Q: The target is an archaeal serine/threonine protein kinase, possibly a single domain of it, with the sequence: MEFFSKGKHGKVYIDGNMAVKETLPRRVKNETFWIKELNRHGIGPKLVEVNKNNFKYEFIKGEFILQYLIKNREWKIIEDVLRQCRQMDKLKMNKLEMHNPYKHIIVTEKKKPILIDFERAYRTENPKNVTQFSQYLASKNFAQTLNMKISRKELISLTKKYKENKTDKNFNEIAKFFRKSFG
The starting binder is a nanobody, numbered sequentially along its chain: QVQLQESGGGLVQAGGSLRLSCAASGNTFIIGNMGWYRQAPGKEREFVAGILRDGDSGYADSVKGRFTISRDNAKNTVYLQMNSLKPEDTAVYYCAVRLKDGYYSYGGYAYWGQGTQVTVSS

Folding the sequences together gives this model.
């Protein structure tokens, strides 16, 4: 076991190929509830064990998404994260960090982007995962670093349409916009 | 290219204290998290304490409240203050370092010290 990191609400240890998050019992219940739901859709690290004051999950090796994309400019990484955000919207939940997720998306050696850290996940009738991640993709730091041309007027229109009616059609229009912007 | 040297071990009576030091030399700018481990005869090496680059610390349950880890980044040195020592704390104590990186690297500890003996008599 190794003390690996500390978040706002808990400590993370590595134990072999597993991560162990130590936190308050009610935070264990909330975070593991969402990880269980997300794992049914292939999202998040695999949950292994749940105890009163900790839980164990697959430790994800890889690079943060921006660092990976600087070295390997691959649209399919962004597309995969957008689709995960769409699925989280369908589950009527938010991952609060999706507006600035650079430390919350790990791209593995198998080129799979894994979303991590669901400690601030919550149920909502107005999920914002797609629109918040869209704001990150259009941010100066992300878009300029990856040389993406973003029409903010068009993006605002597309995200407003999606907020009003979260259909697959309206999601696909956002995905097509970013594919064009990515080149 | 990092070398680690532990010091401060020895013989102490139960209830006593020791302070271990681990000095790093060589290519020290690559050092990330640091930690202390121990191995008693016939047992597996076990986690004792760890410290992050920002100074946040974590402990094994068996040493919480008795041991304190600290680091001096200017001297590239990690310390273990051991108080209220018990005979079951008798072991060889190792320091270890993980390389710093911009991602979740899983390569384990890159460098280990040779160890320092701590013996606690009853």
């Amino acid at each position: 076991m190794e003390f690996f990191s500390k978040g706002k609400h808990g400590k993370v240890y590595i134990d072999g190929n597993m991560a162990v998050k130590e936190t308050l019992p009610r935070r264990v219940k909330n975070e593991t509830f969402w990880i269980k739901e997300l794992n049914r859709h292939g999202i998040g690290p695999k949950l292994v064990e749940v105890n009163k004051n900790n839980f164990k999950y697959e430790f994800i090796k890889g690079e943060f998404i921006l660092q990976y994309l600087i070295k390997n400019r691959e649209w399919k990484i962004i597309e995969d994260v957008l689709r995960q955000c769409r699925q989280m919207d369908k589950l009527k939940m938010n991952k609060l960090e999706m507006h600035n997720p650079y430390k919350h998306i790990i791209v593995t050696e198998k080129k799979k982007p894994i979303l991590i850290d669901f400690e601030r996940a919550y149920r909502t009738e107005n999920p914002k995962n797609v629109t918040q991640f869209s704001q990150y993709l259009a941010s100066k730091n992300f878009a300029q670093t990856l040389n993406m041309k973003i029409s903010r007027k068009e993006l605002i229109s597309l995200t407003k349409k999606y907020k009003e009616n979260k259909t697959d059609k309206n999601f696909n229009e956002i995905a097509k916009f970013f594919r064009k912007s990515f080149g | 290219q990092v070398q680690l040297q532990e010091s401060g071990g020895g013989l102490v009576q139960a209830g006593g204290s020791l302070r271990l030091s681990c000095a790093a030399s060589g290519n020290t700018f690559i050092i990330g998290n640091m930690g202390w481990y121990r191995q008693a005869p016939g047992k597996e090496r076990e986690f004792v304490a760890g410290i992050l680059r920002d100074g946040d610390s974590g402990y094994a349950d068996s040493v919480k409240g008795r041991f304190t880890i600290s680091r001096d980044n200017a001297k590239n040195t990690v310390y273990l203050q051991m108080n209220s020592l018990k005979p079951e704390d008798t072991a060889v104590y190792y320091c270890a370092v993980r390389l710093k990186d911009g991602y979740y690297s899983y390569g384990g500890y890159a460098y280990w010290g040779q160890g320092t003996q701590v013996t606690v008599s009853s």
Every structure here is a computer model, and every effect on binding is a computed judgement drawn from how a structure prediction model scores the interface, not a measurement.
The first variant carries two substitutions in the binder's CDR3 loop, Y103S and Y104F. How does it fare?

A: Y103S with Y104F is predicted to weaken binding, so the starting design stays the current lead. In that design, Y103 has no lasting contact with the target. Y104 is busy: its ring rests against the target's F4, F59, F64 and I106, and its backbone hydrogen-bonds with the backbone of G62. The model can't place either new side chain reliably. F104 is still aromatic, and the old contacts show no partner for the lost hydroxyl, so they don't explain the result.

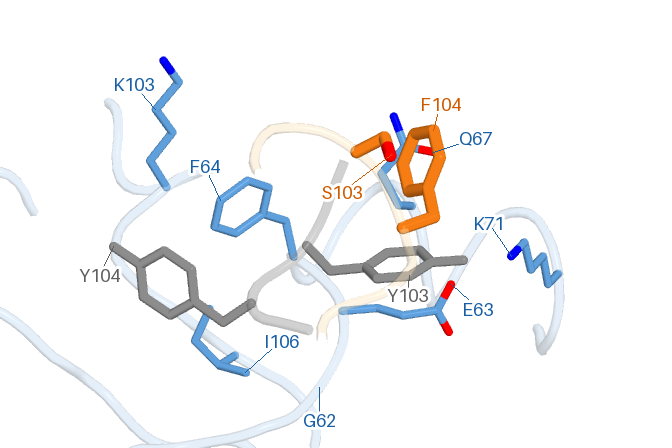
Y103S and Y104F in close-up, with old side chains gray, new ones orange, and the target's G62, E63, F64 and I106 among the residues in blue. Each close-up shows one of several predicted models, with close polar atoms joined by dashes; a bond that most other predictions lack is treated as absent in the text.

Q: What about S57P in CDR2 together with Y104W in CDR3?

A: S57P plus Y104W is computed to be unfavorable, and neither is kept. S57 uses its backbone to hydrogen-bond with the target's K11, while Y104 makes the contacts just described. Neither replacement has a dependable position in the model. Proline stiffens the backbone, which may disturb the link to K11, but the pair was tried together and the fault could lie with W104.

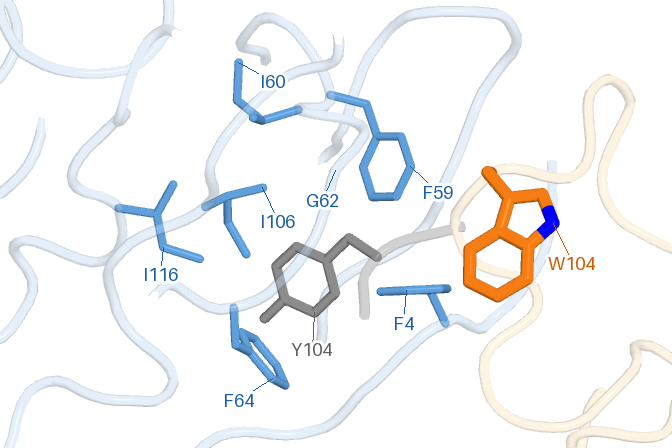
Y104W in close-up, with the target's F4, F59, G62, F64 and I106.

Q: Next come two tryptophans in CDR2, L52W and Y59W. What do they do?

A: Predicted binding is reduced by L52W and Y59W, and the current lead is unchanged. L52 lies against the target's F3 and S5, on a strand; Y59 only grazes Y13. The model is unsure where either tryptophan goes. One plausible reading is that the space filled by leucine is too small for the much larger W52, though Y59W may share the blame.

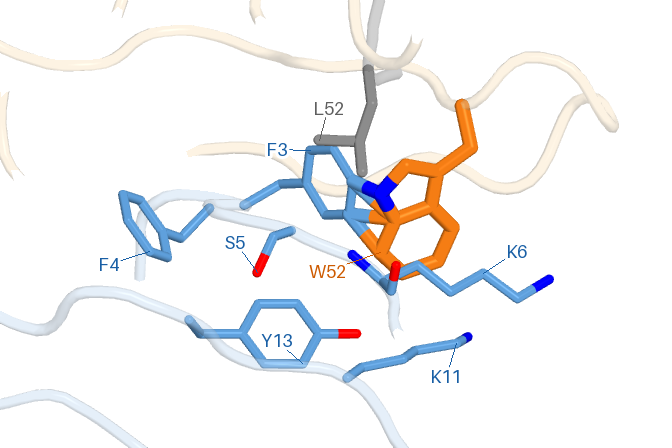
L52W in close-up, with the target's F3, S5, K6 and Y13 among the residues drawn.

Q: Two glycines are replaced in the next variant: G50Y in CDR2 and G102K in CDR3. What is the effect?

A: G50Y with G102K is predicted to impair binding, so both glycines remain. G50 sits close to the target's F3 with only slight contact, and G102 has no steady partner. Neither new side chain settles into a trustworthy pose. Tyrosine adds a large ring where there was no side chain at all, so crowding near F3 is a possible cause, but the variant can't separate that from the effect of K102.

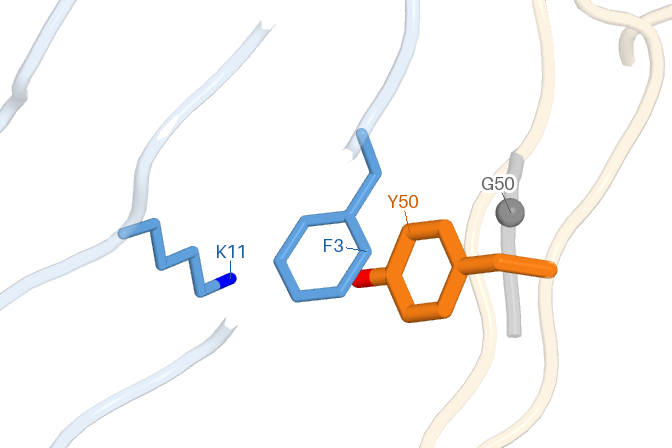
G50Y in close-up, with the target's F3 and K11.

Q: How does G58P in CDR2 do when paired with Y103Q in CDR3?

A: G58P and Y103Q together are computed to be unfavorable, and the starting design is still the current lead. G58 lightly touches the target's F3, K11 and Y13, whereas Y103 has no firm contact to lose. Both replacements are poorly defined in the model. Rigid proline may not suit the backbone shape that glycine allows at 58, though Q103 can't be ruled out as the cause.

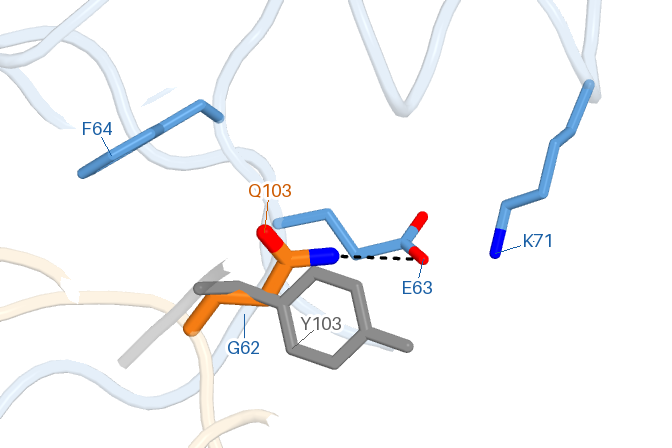
Y103Q in close-up, with the target's G62, E63, F64 and K71.

Q: Two neighbors in CDR3 change next: Y104R and S105I. What happens?

A: Y104R with S105I is predicted to strengthen binding, and both enter the current lead. Y104 gives up its aromatic contacts and its backbone bond to G62, and R104 now lies against the target's E63. S105 had only brushed F59; I105 nestles against F59, F64 and I106 and takes over the backbone bond with G62. Y103 also gains contact with Q67. A greasy side chain suits those greasy neighbors, which probably helps, but the two edits aren't tested apart.

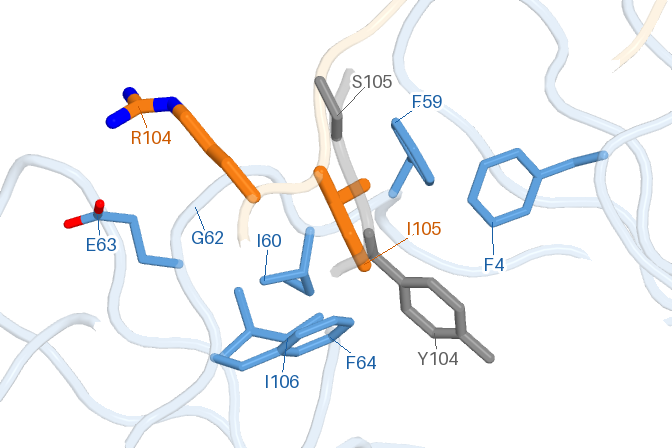
Y104R and S105I in close-up, with the target's F59, G62, E63, F64 and I106 among the residues drawn.

Q: From that lead, what do R98H and I105E do, both in CDR3?

A: R98H plus I105E is predicted to weaken binding by a large margin, so R98 and I105 stay. R98 forms a salt bridge with the target's E2 and also touches F4. I105 occupies the greasy site beside F59, F64 and I106. The model gives no reliable position for H98 or E105. A negative charge is likely to be poorly suited to that greasy site, but weakening the partner of E2 could matter too.

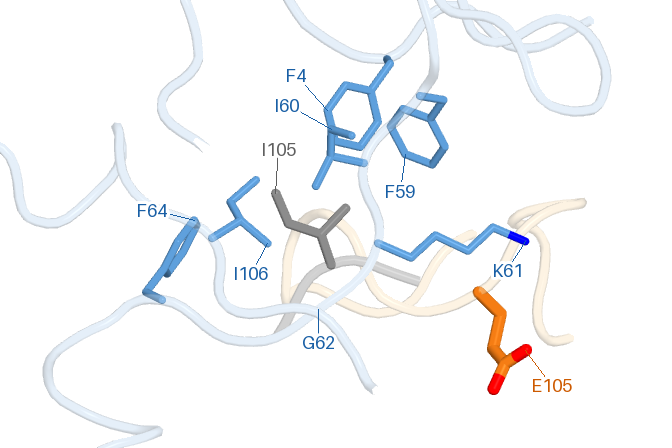
I105E in close-up, with the target's F59, G62, F64 and I106 among the residues drawn.

Q: What about G58Y in CDR2 and Y103H in CDR3?

A: Predicted binding is sharply reduced by G58Y and Y103H, and neither is carried forward. G58 still makes only glancing contact with the target's F3, K11 and Y13. Y103, by now, shares a backbone-to-backbone hydrogen bond with F64 and lies against Q67. Both new residues are left without a clear pose. Y58 brings bulk to a spot held by glycine, a possible source of trouble, while the share due to H103 is unknown.

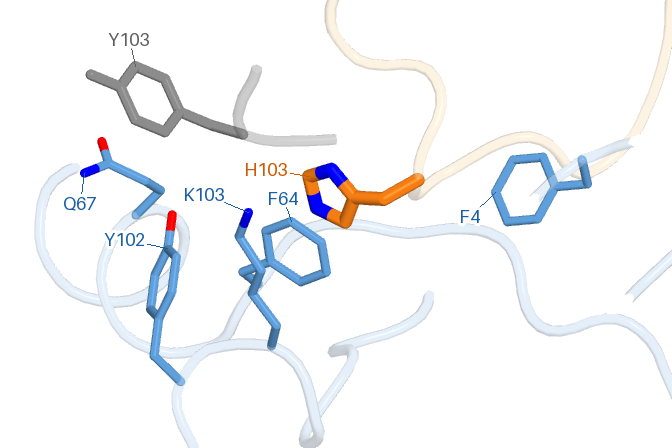
Y103H in close-up, with the target's F64, Q67, Y102 and K103 among the residues drawn.

Q: And Y103M with G108I, both in CDR3?

A: Y103M and G108I together are computed to be strongly unfavorable, leaving the current lead as it was. The contacts at stake are those of Y103 with the target's F64 and Q67, plus a faint touch between G108 and E2. Neither M103 nor I108 can be located with confidence. I108 would put a greasy side chain near the charged E2, which may be a poor match, though M103 changes at the same time.

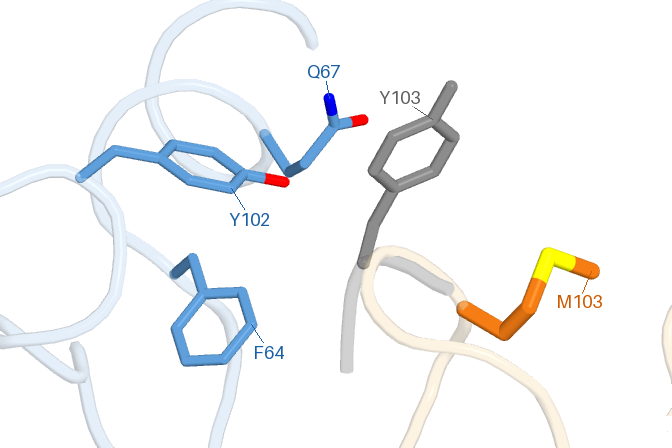
Y103M in close-up, with the target's F64, Q67 and Y102.

Q: Now D56S in CDR2 is combined with Y103T in CDR3. How does that come out?

A: D56S with Y103T is predicted to improve binding, and S56 and T103 join the current lead. D56 had rested against the target's K6; S56 touches both F3 and K6. T103 keeps the backbone bond with F64 and the contact with Q67, and adds a hydrogen bond with E63. Elsewhere, the backbone of G108 gains a bond to E2, while R98 loses its packing against E2. The polar T103 finding a partner in E63 may contribute, but the gain belongs to the pair.

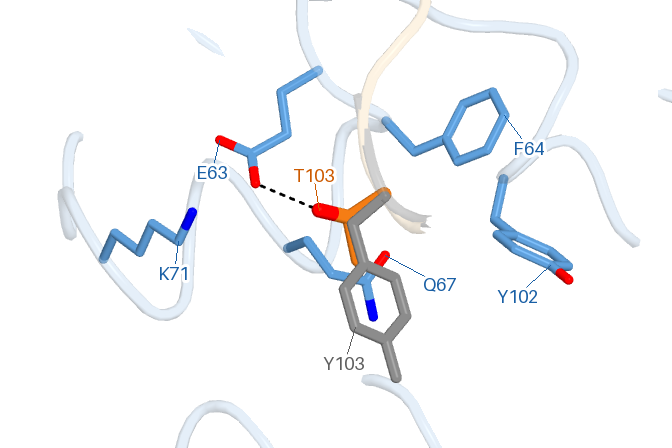
Y103T in close-up, with the target's E63, F64 and Q67 among the residues drawn.

Q: What is the effect of L52Y in CDR2 with T103V in CDR3?

A: L52Y plus T103V is predicted to weaken binding greatly, and both are dropped. L52 now sits against the target's F3, S5 and K6, and T103 has its contacts with E63, F64 and Q67. The model places neither replacement convincingly. Valine is close to threonine in size but has no hydroxyl, so it can't replace a side-chain hydrogen bond; still, Y52 may be just as responsible.

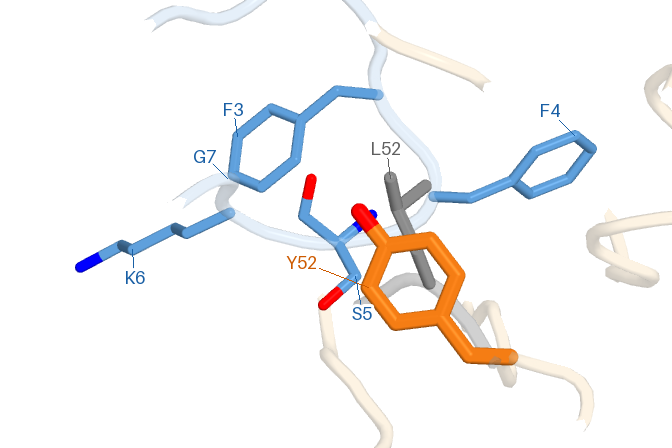
L52Y in close-up, with the target's F3, S5 and K6 among the residues drawn.

Q: Suppose L52Y is kept and the CDR3 substitution is T103N instead?

A: L52Y with T103N is also predicted to impair binding severely, so the current lead holds. The same contacts are at risk: L52 with the target's F3, S5 and K6, and T103 with E63, F64 and Q67. Again there is no settled pose for either side chain. N103 is polar, unlike valine, so restoring polarity at 103 is not enough to rescue the pair. That makes Y52 a suspect, perhaps through its size, without proving it.

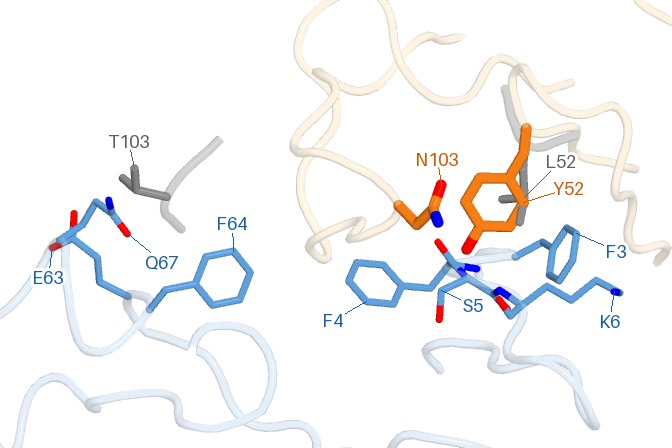
L52Y and T103N in close-up, with the target's F3, S5, E63, F64 and Q67 among the residues drawn.

Q: Next are I30S in CDR1 and G102W in CDR3. What do they do?

A: I30S and G102W together are computed to be favorable, and both enter the current lead. Position 30 has no steady contact with the target before or after. G102 had only skimmed F64, whereas W102 lies against K103 and its backbone hydrogen-bonds to Y102. I105 loses its contact with F4. The broad tryptophan surface may account for some of the gain, but I30S isn't tested alone.

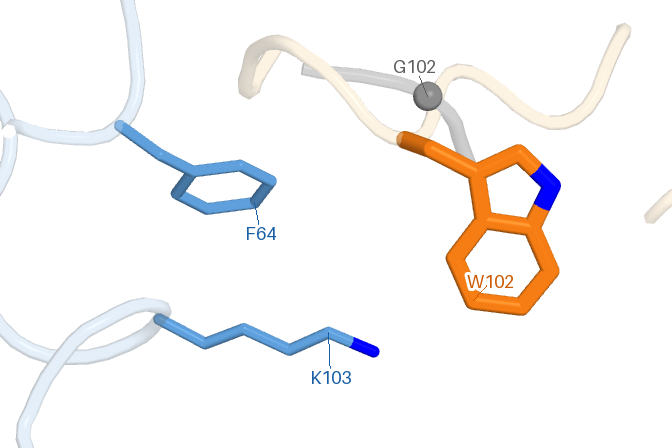
G102W in close-up, with the target's F64 and K103.

Q: How about S57T in CDR2 with G108H in CDR3?

A: Predicted binding is reduced by S57T and G108H, and neither is adopted. T57 preserves the backbone hydrogen bond to the target's K11. H108 loses the light touch that G108 had with E2. That is a small change, and the contacts don't fully explain the drop or show which substitution causes it.

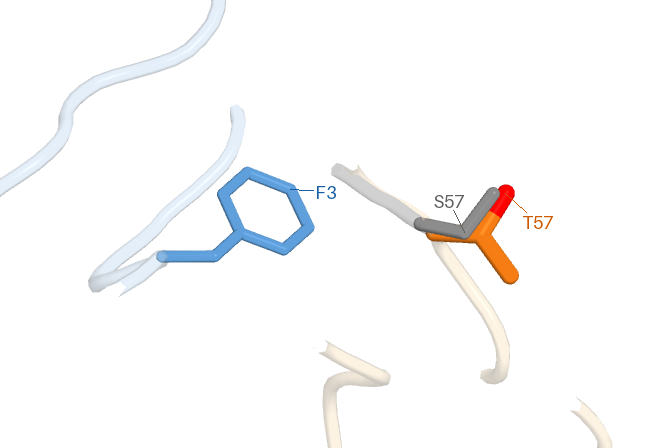
S57T in close-up, with the target's F3.

Q: What if R104Y is tried with G107N, both in CDR3?

A: R104Y plus G107N is predicted to weaken binding, so R104 and G107 remain. Y104 touches the target's G62 as well as E63, and I105 regains F4, while N107 loses the faint contact G107 had with F59 and K61. On contacts alone this looks like a fair trade. One possible reason for the loss is charge: arginine is positive beside the negative E63, and tyrosine is not.

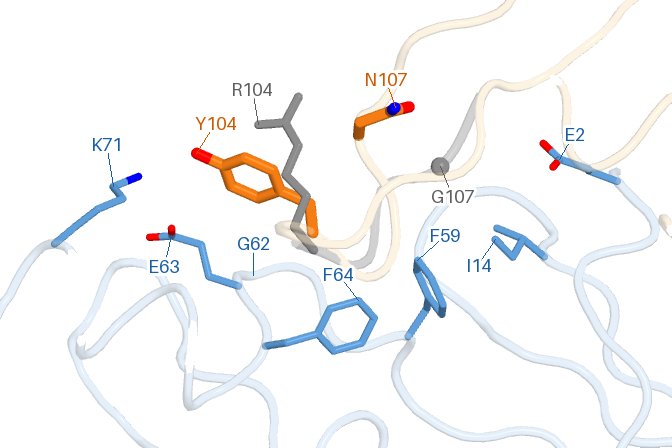
R104Y and G107N in close-up, with the target's F59, G62, E63 and F64 among the residues drawn.

Q: What do L52T in CDR2 and I105D in CDR3 do?

A: L52T with I105D is computed to be strongly unfavorable, and the current lead stands. T52 keeps the target's F3 but loses S5 and K6. D105 gives up F59, F64, I106 and the backbone bond with G62, which it now merely grazes. Bonds from W102 to Y102 and from T103 to F64 vanish as well, outweighing new contacts made by Y59, T103 and R104. A charged D105 probably fits badly among greasy residues, though T52 may add to the damage.

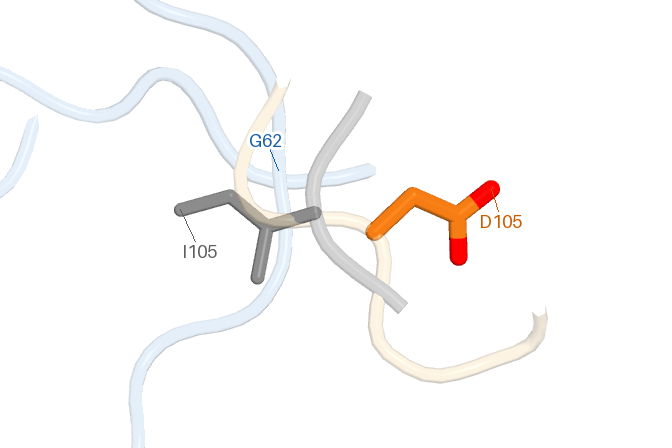
I105D in close-up, with the target's G62.

Q: And R104P with I105L, again in CDR3?

A: R104P and I105L together are predicted to weaken binding by a wide margin, and neither is kept. P104 leaves the target's E63 for F4, F64 and I106. L105 only skims I60, K61 and G62, losing the greasy contacts and the backbone bond that I105 had. W102 and T103 lose backbone bonds too, and T103 no longer touches Q67. Leucine is as greasy as isoleucine, so greasiness alone doesn't secure this site; the rigid proline next door may have shifted the loop.

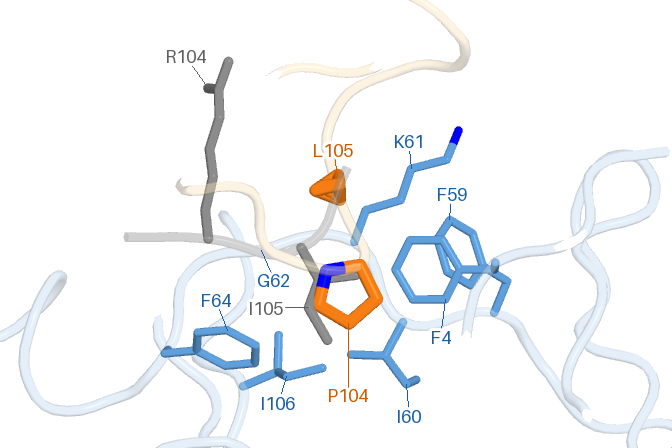
R104P and I105L in close-up, with the target's F59, G62, E63's neighbor F64, and I106 among the residues drawn.

Q: Which design ends up best, and what does this target want from a binder?

A: The best design carries I30S, D56S, G102W, Y103T, Y104R and S105I, and its predicted binding is far stronger than the starting design's, with moderate confidence in the modelled interface. Its sequence is: QVQLQESGGGLVQAGGSLRLSCAASGNTFSIGNMGWYRQAPGKEREFVAGILRDGSSGYADSVKGRFTISRDNAKNTVYLQMNSLKPEDTAVYYCAVRLKDWTRIYGGYAYWGQGTQVTVSS

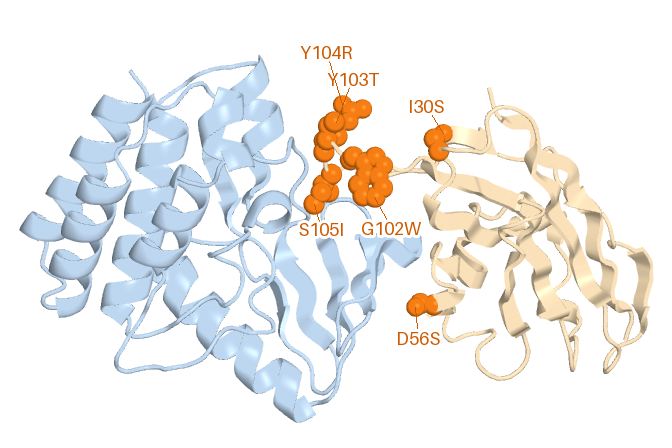
The whole final complex, with the target pale blue, the binder pale orange, and the side chains that differ from the start as orange spheres.

The predictions favor a CDR3 that meets the target's loop from F59 to F64. Position 105 wants a greasy side chain, and isoleucine is the best one seen: E and D come with large losses, and so does L, though each had a partner. Position 104 favors arginine, beside E63, over the Y, F, W and P tried there. At 103, threonine does best, but S, Q, H, M, V and N all arrived with other edits, so the reason stays open. W102 looks useful against K103, with the caveat that it came with I30S.

In CDR2, L52 suits the strand at F3, S5 and K6; W, Y and T all appear in weaker variants. S57 is best left alone, since its backbone bonds to K11, and S56 is accepted in place of D56. Glycines 50, 58, 107 and 108 are safest unchanged, as every variant that replaces one loses ground.

Charge matters at the edges. R98 pairs with E2 and K64 with E22, so positive side chains belong there, although only R98 was challenged, and not alone. N33 and Y37 bond through their side chains to the target's backbone, at F3 and F4 and at M1, while F47 covers M1, F3 and Y13; these were never varied, so their worth is inferred from contacts only. Above all, the predictions advise against negative charge at 105, large aromatics at 52, and added bulk at the CDR2 glycines.